The target is a sigma-54 dependent transcriptional regulator from Erythrobacteraceae, possibly just one domain of it: MSQETHPTVVIVEDDPILSFMMGEMCRSAGFPVAGSAVSANEAMRLVEWEKPDFLILDFNLEGDRNGLELISEAKERHPKLSTILVTAWDINDIASRMEGKQPDRILRKPVLPHVLMEVIEHIQELRELASAQVALEPSMAASPGRSH

The starting design is a 71-residue minibinder: GSEEEDEEIEEEIKELVEEAYREASEKGGSPESQRKVARLFVRMYRRVERHEEFRPVAERALKLVRAKFSQ

Predicted structure:
Amino acid sequence: MSQETHPTVVIVEDDPILSFMMGEMCRSAGFPVAGSAVSANEAMRLVEWEKPDFLILDFNLEGDRNGLELISEAKERHPKLSTILVTAWDINDIASRMEGKQPDRILRKPVLPHVLMEVIEHIQELRELASAQVALEPSMAASPGRSH
Amino acid sequence: GSEEEDEEIEEEIKELVEEAYREASEKGGSPESQRKVARLFVRMYRRVERHEEFRPVAERALKLVRAKFSQ
């Protein structure tokens, strides 16, 4: 039972088997899937409407934009969106193509269930710590009082 | 792991792959069939994620089953 908000996910993958596998991994780990898309244009519309916490996307997409181009646009318009790029390519090869905004994490195929869960949970912890740090800094400055 | 554990994993993978392939061959590309196959492969990936020697087998099997949905 979910008593707190769980981060929501949008999946961008044009193969329906792979798309549903990714969704199943996310759902079984407790991360609702708000939708899926097969192209960068569809993905941006979905991000705008569903406002997910995570975008998980394949490098190869339908249409004329790849996953890195989608990430750059998505993060520019939605700076708090967390992005996970999934690729069959060597990390060094994909890194040489990066321009603009970077994904928060890159995963190599095959995407294993425990790895995906750990990556999402880790990024979510970092997001929550960053939010808590902002709230704590004003409170800590007002709070400590140097009591002894 | 052990030879006995490896044989158990091999047999579990074989059963999952046979079920997925049968589903793909008999039912075609329906969304429900695709979801069932996807769930089977997620289960298989969970079984092999700590057994690196079986990962290529699972990946090849997934490729073959996906091809059946593309016919």

The site is largely nonpolar. Target helices supply Pro16, Ile17, Leu18, Phe20, Met21, Met25 and Pro113, along with the polar Glu24, Ser28 and His114, while loops add Asp15, Pro110 and Leu112. The binder meets this surface with its second and third helices.

All structures and binding effects here come from computation, with nothing measured. Each design edits the best binder so far, called the parent, and is compared with it.

## Design 1: positions 34, 38 and 59

With valine in place of Gln34, tyrosine in place of Ala38 and tryptophan in place of Glu59, the design ranks far worse. In the parent, helix 2 sets Gln34 against the target's Pro16 and Ile17, and Ala38 against its Phe20 and Met21. Glu59, on helix 3, touches target Pro110. The variant cannot be placed reliably. The new rings may crowd the interface, but no single edit can be blamed.

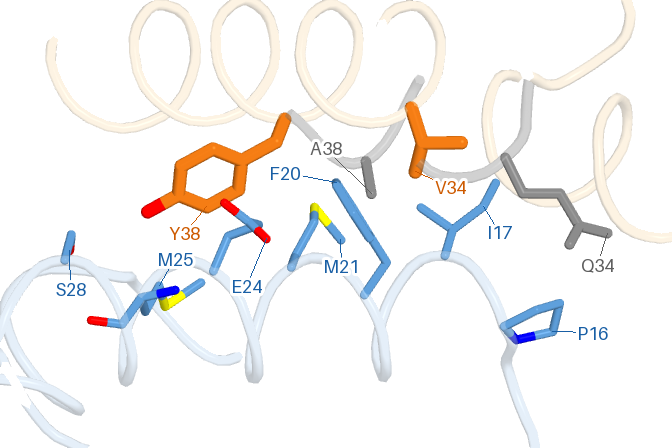
Tyrosine in place of Ala38 and valine in place of Gln34 near target Pro16, Ile17, Phe20 and Met21, with old side chains gray, new ones orange and target residues blue. Only one of the repeated predictions is pictured each time, with dashes for its possible hydrogen bonds; the discussion ignores those that don't recur across predictions.

## Design 2: positions 41, 49 and 59

Tryptophan in place of Phe41, leucine in place of Glu49 and asparagine in place of Glu59 send computed binding far down, leaving no dependable pose. On helix 2, the parent's Phe41 rests on target Met21, and Glu49 hydrogen-bonds to target His114, including its backbone. Leucine cannot make those bonds, though the larger ring at 41 or the shorter side chain at 59 could also matter.

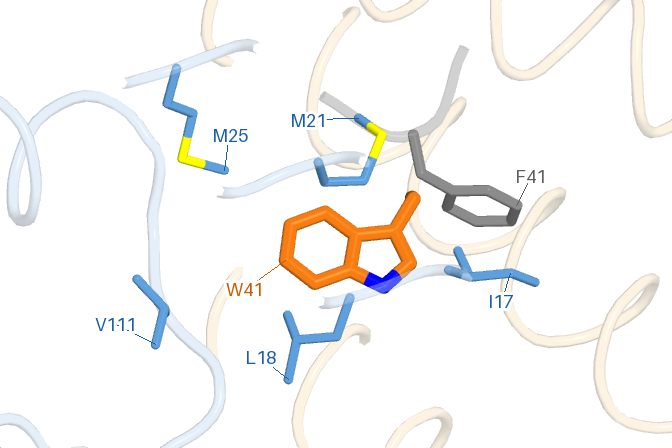
Tryptophan in place of Phe41, with target Ile17, Leu18, Met21, Met25 and Val111.

## Design 3: position 69

Predicted affinity falls sharply with glutamine in place of Phe69. The phenyl ring, on helix 3, lies against target Ile17, whereas glutamine finds no lasting partner. The binder shifts, and its Arg55 leaves target Leu112. This nonpolar contact probably helps hold the whole helix in position.

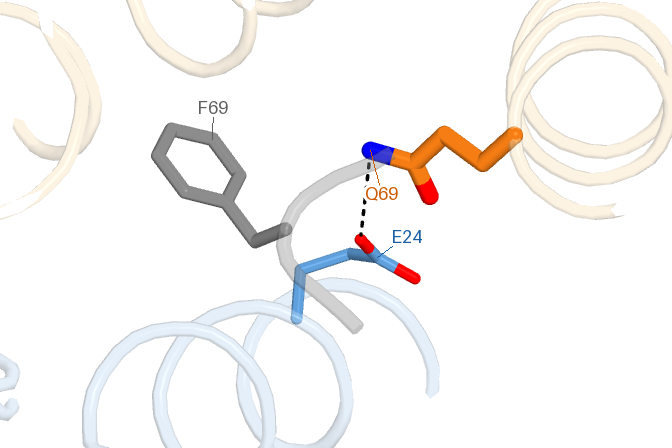
Glutamine in place of Phe69, with the old binder laid onto the new pose and target Glu24 drawn.

## Design 4: position 41

Proline in place of Phe41 ranks far worse, and the placement becomes uncertain. The edit removes the ring that covers target Met21. Proline also lacks the backbone NH a helix needs, so it may distort helix 2.

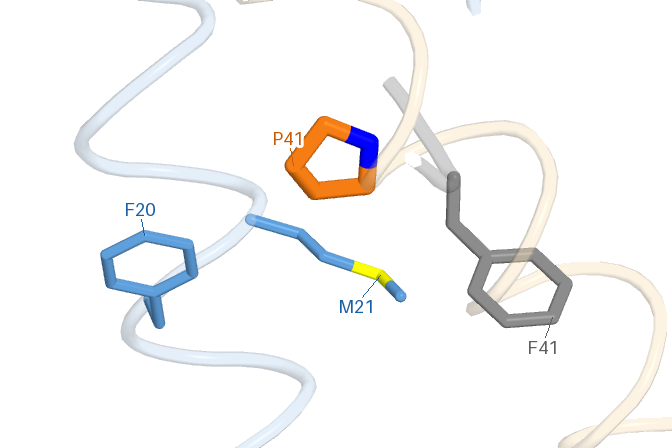
Proline in place of Phe41, with target Phe20 and Met21.

## Design 5: position 35

With tryptophan in place of Arg35, computed binding goes down steeply. Arginine reaches from helix 2 to lie along target Phe20. An aromatic partner might seem suitable, yet no reliable complex emerges. The rigid indole may fit poorly where a flexible chain can adapt.

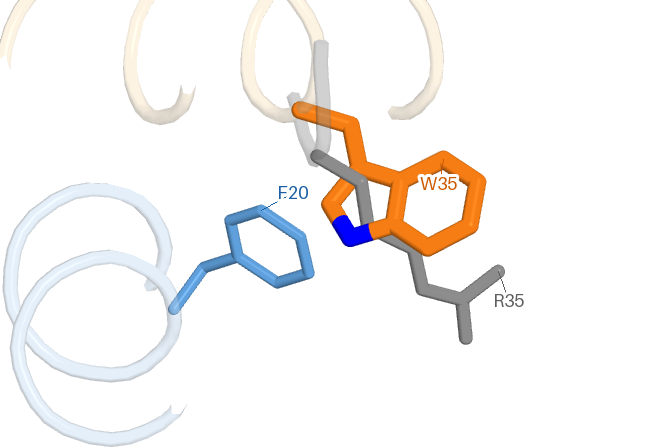
Tryptophan in place of Arg35, with target Phe20.

## Design 6: positions 35, 46 and 52

Glutamate in place of Arg35, alanine in place of Arg46 and proline in place of Glu52 together rank far worse. Glu35 still touches target Phe20, but Ala46 loses arginine's hydrogen bond to target Ser28 and its contact with Pro113. Position 52, in helix 3, has no regular target contact either way.

The pose moves: binder Arg39 leaves target Glu24, binder Val42 leaves target Met25, and binder Glu49 loses its bond to the backbone of target His114. Shortening Arg46 is a plausible cause, as is the helical proline or the charge reversal.

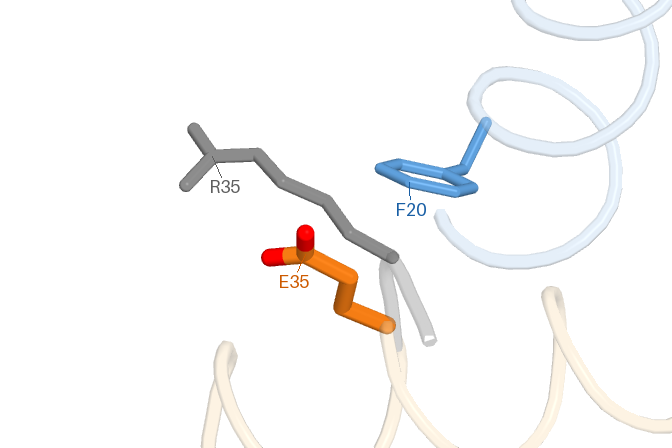
Glutamate in place of Arg35, with target Phe20.

## Design 7: position 55

Asparagine in place of Arg55 brings a large fall in predicted affinity and an unresolved pose. The parent's arginine, on helix 3, leans on target Leu112. Short, polar asparagine probably offers that leucine too little hydrocarbon surface.

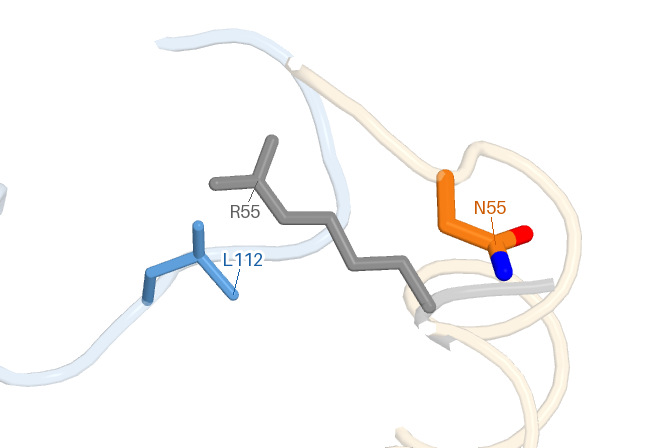
Asparagine in place of Arg55 beside target Leu112, with the variant laid onto the earlier design's pose.

## Design 8: position 55

Leucine in place of Arg55 ranks better and becomes the parent. It keeps the contact with target Leu112, and binder Gln34 now also touches target Phe20. Taken with the asparagine result, this suggests that the position needs nonpolar surface and can do without arginine's charge.

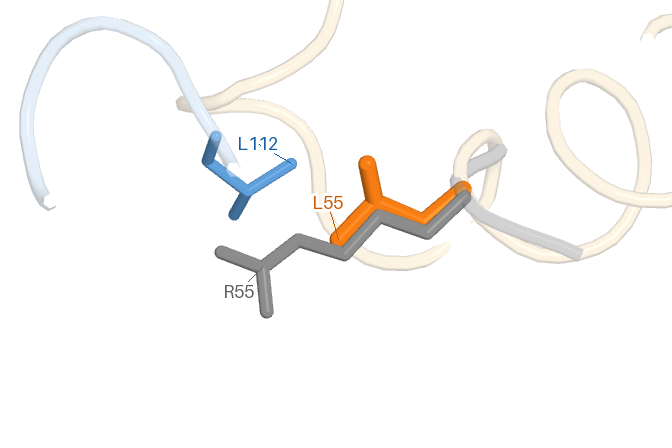
Leucine in place of Arg55, with target Leu112.

## Design 9: position 34

Computed binding goes far down with methionine in place of Gln34. Glutamine touches target Pro16, Ile17 and Phe20, but methionine keeps only Ile17. The binder shifts, parting its Arg46 and Glu49 from target Pro113 and its loop residue Arg50 from target His114. A poor fit here appears to unsettle the far end of the interface.

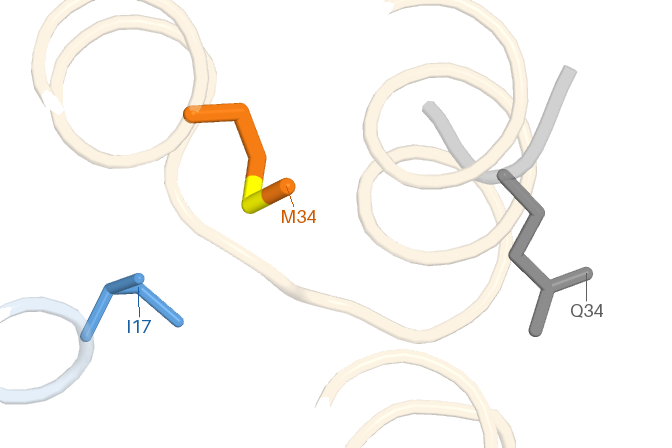
Methionine in place of Gln34 near target Ile17, with the old binder laid onto the new pose.

## Design 10: position 37

Tyrosine in place of Val37 lowers predicted affinity greatly. Valine, on helix 2, sits against target Ile17, a contact tyrosine does not maintain. Binder Arg39 gains target Phe20, but binder Gln34 loses it, and binder Glu49 and Arg50 leave target Pro113 and His114, respectively. The ring is probably too large for valine's space.

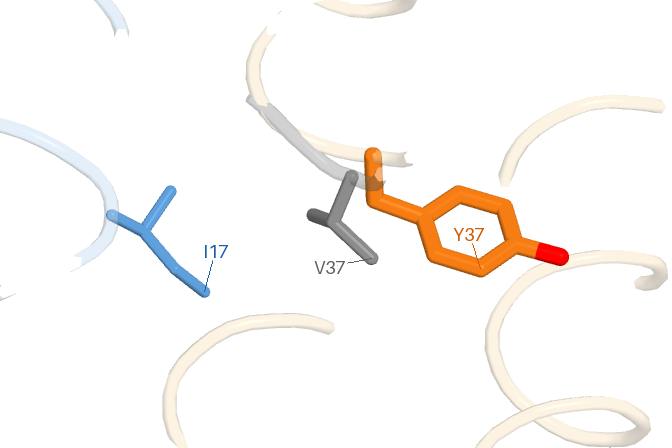
Tyrosine in place of Val37, with target Ile17.

## Design 11: position 59

The design with tyrosine in place of Glu59 ranks far worse and has no trustworthy pose. Glutamate touches target Pro110. Although aromatic rings often stack well on proline, that brings no predicted benefit here, and the contacts do not reveal why.

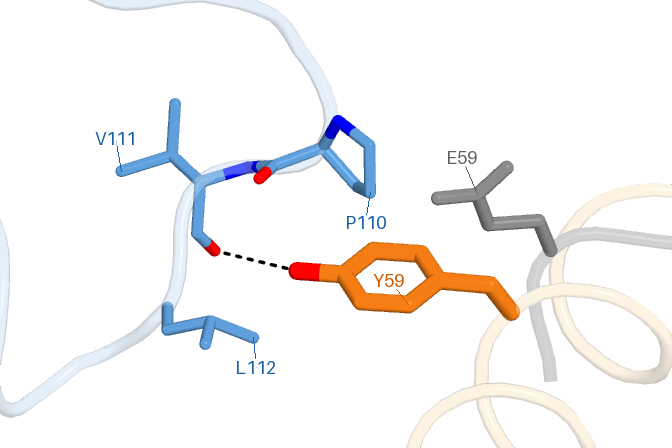
Tyrosine in place of Glu59, with target Pro110, Val111 and Leu112.

## Design 12: position 66

With tyrosine in place of Arg66, predicted affinity falls a long way. Both side chains reach from helix 3 to target Asp15, Ile17 and Leu18, but only arginine forms a salt bridge with Asp15. Binder Leu62 also loses target Met21. Covering the same residues seems to be no substitute for the charge pair.

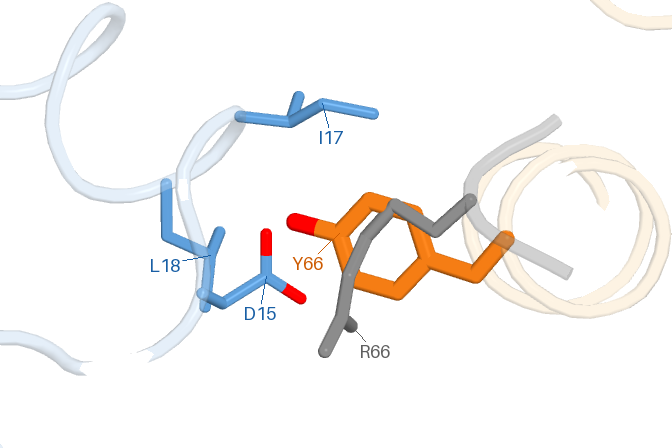
Tyrosine in place of Arg66, with target Asp15, Ile17 and Leu18.

## Design 13: position 34

Leucine in place of Gln34 drives computed binding sharply down, and the complex cannot be modelled with confidence. As with methionine, a sizeable hydrophobic side chain does not reproduce glutamine's fit against target Pro16, Ile17 and Phe20, perhaps because of its shape.

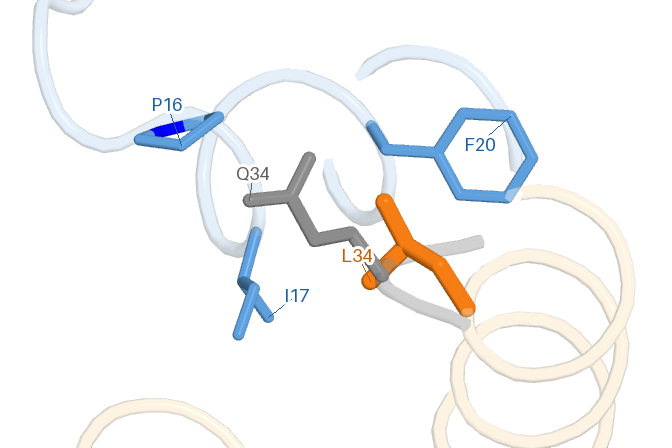
Leucine in place of Gln34, with target Pro16, Ile17 and Phe20.

## Design 14: positions 38, 62 and 66

Methionine in place of Ala38, phenylalanine in place of Leu62 and tyrosine in place of Arg66 rank far worse, with no credible placement. The parent's Ala38 and Leu62 both touch target Met21, so enlarging them may crowd it. Tyr66 is already costly alone, however, so the effects of the other edits remain unknown.

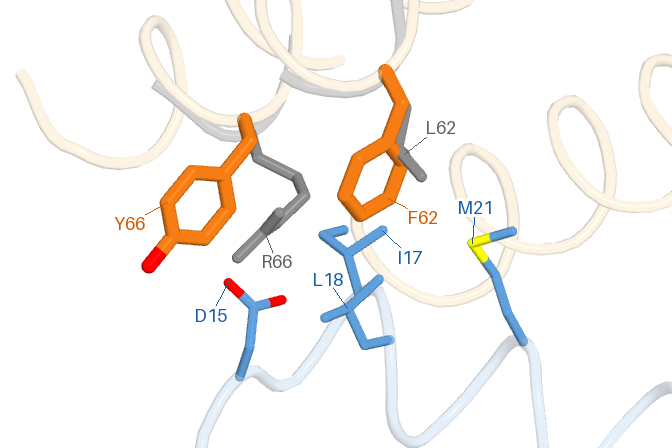
Tyrosine in place of Arg66 and phenylalanine in place of Leu62 near target Asp15, Ile17, Leu18 and Met21, with the variant laid onto the earlier design's pose.

## Design 15: positions 49, 50 and 59

Given lysine in place of Glu49, histidine in place of Arg50 and phenylalanine in place of Glu59, predicted affinity falls steeply. Lys49 still touches target His114 but loses the hydrogen bonds and the contact with target Pro113. His50 no longer holds on to target His114, while Phe59 keeps target Pro110 and adds Lys109. The lost bonds may be responsible, but tyrosine at 59 fares badly alone, so this ring is also suspect.

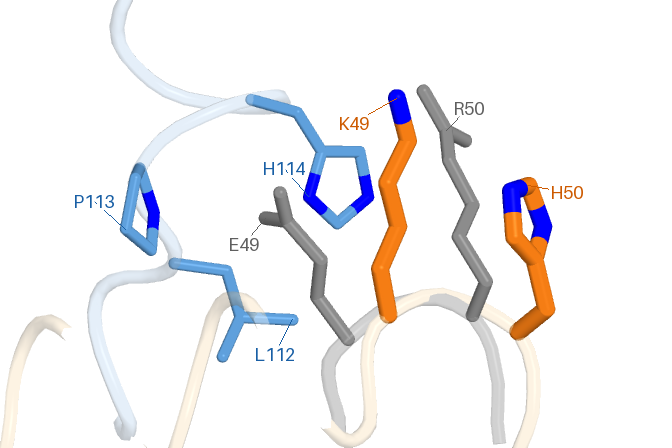
Lysine in place of Glu49 and histidine in place of Arg50, with target Leu112, Pro113 and His114.

## Design 16: positions 34, 57 and 68

Computed binding goes up with alanine in place of Gln34, isoleucine in place of Val57 and alanine in place of Lys68, making this the parent. Ala34 keeps target Pro16 and Phe20 but releases Ile17. Binder Phe69 gains target Pro16, and binder Arg39 leaves target Glu24. Positions 57 and 68, on helix 3, have no consistent target contact before or after. The small alanine may let the binder settle closer, or the other edits may steady its fold; their shares cannot be separated.

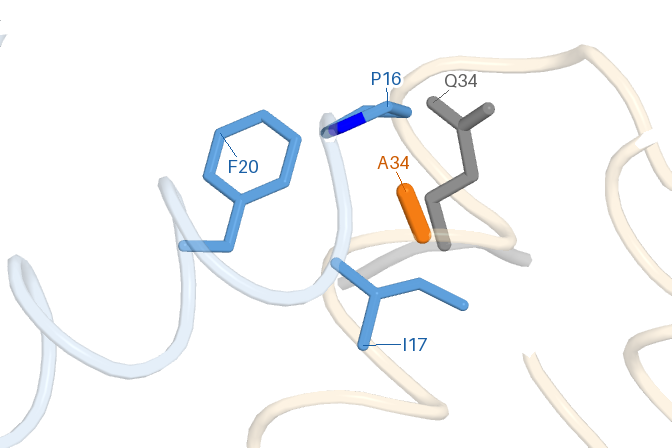
Alanine in place of Gln34, with target Pro16, Ile17 and Phe20.

## Design 17: position 37

Isoleucine in place of Val37 ranks far worse, and the pose becomes unreliable. The edit adds just one carbon beside target Ile17. Together with the tyrosine result, this suggests very little spare room.

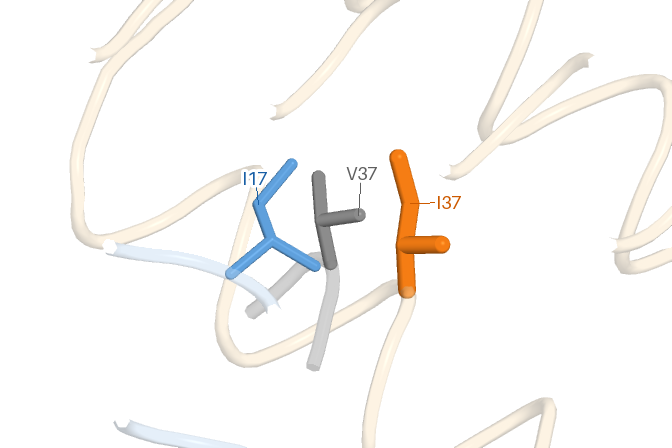
Isoleucine in place of Val37 beside target Ile17, with the variant laid onto the earlier design's pose.

## What the target wants

The best binder is design 16, which carries Ala34, Leu55, Ile57 and Ala68, ranks far better than the start and has a confidently predicted interface: GSEEEDEEIEEEIKELVEEAYREASEKGGSPESARKVARLFVRMYRRVERHEEFLPIAERALKLVRAAFSQ

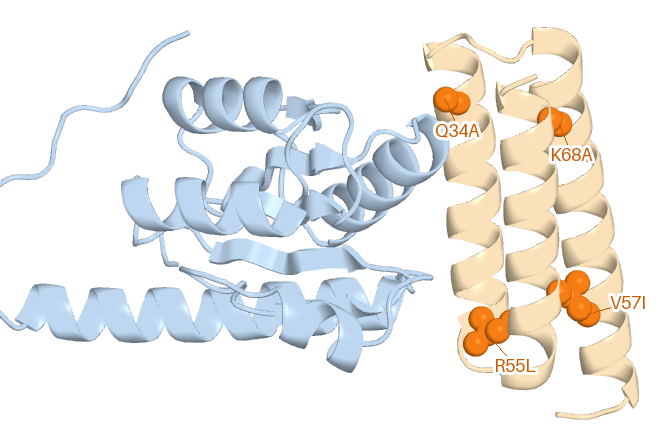
The final complex, with the target pale blue, the binder pale orange and side chains that differ from the start as orange spheres.

The predictions favor a close-fitting nonpolar center. Binder Val37 and Phe69 meet target Ile17, while binder Ala38, Phe41, Val42, Tyr45 and Leu62 surround target Met21. Of that second group, only Phe41 is tested alone, and Val42 and Tyr45 are never edited. Leucine at 55, against target Leu112, is the only improvement traced to a single edit. Alanine at 34 suits target Pro16 and Phe20, at least alongside Ile57 and Ala68.

Around that center, the predictions favor keeping the polar partners: binder Arg66 for target Asp15 and, on evidence from combined edits only, binder Arg46 for target Ser28 and binder Glu49 for target His114. They disfavor enlarging Val37, methionine or leucine at 34, aromatic rings at 35, 59 or 66, polar amides at 55 or 69, and proline at 41. Matching the available space appears to count for more than adding hydrophobic bulk.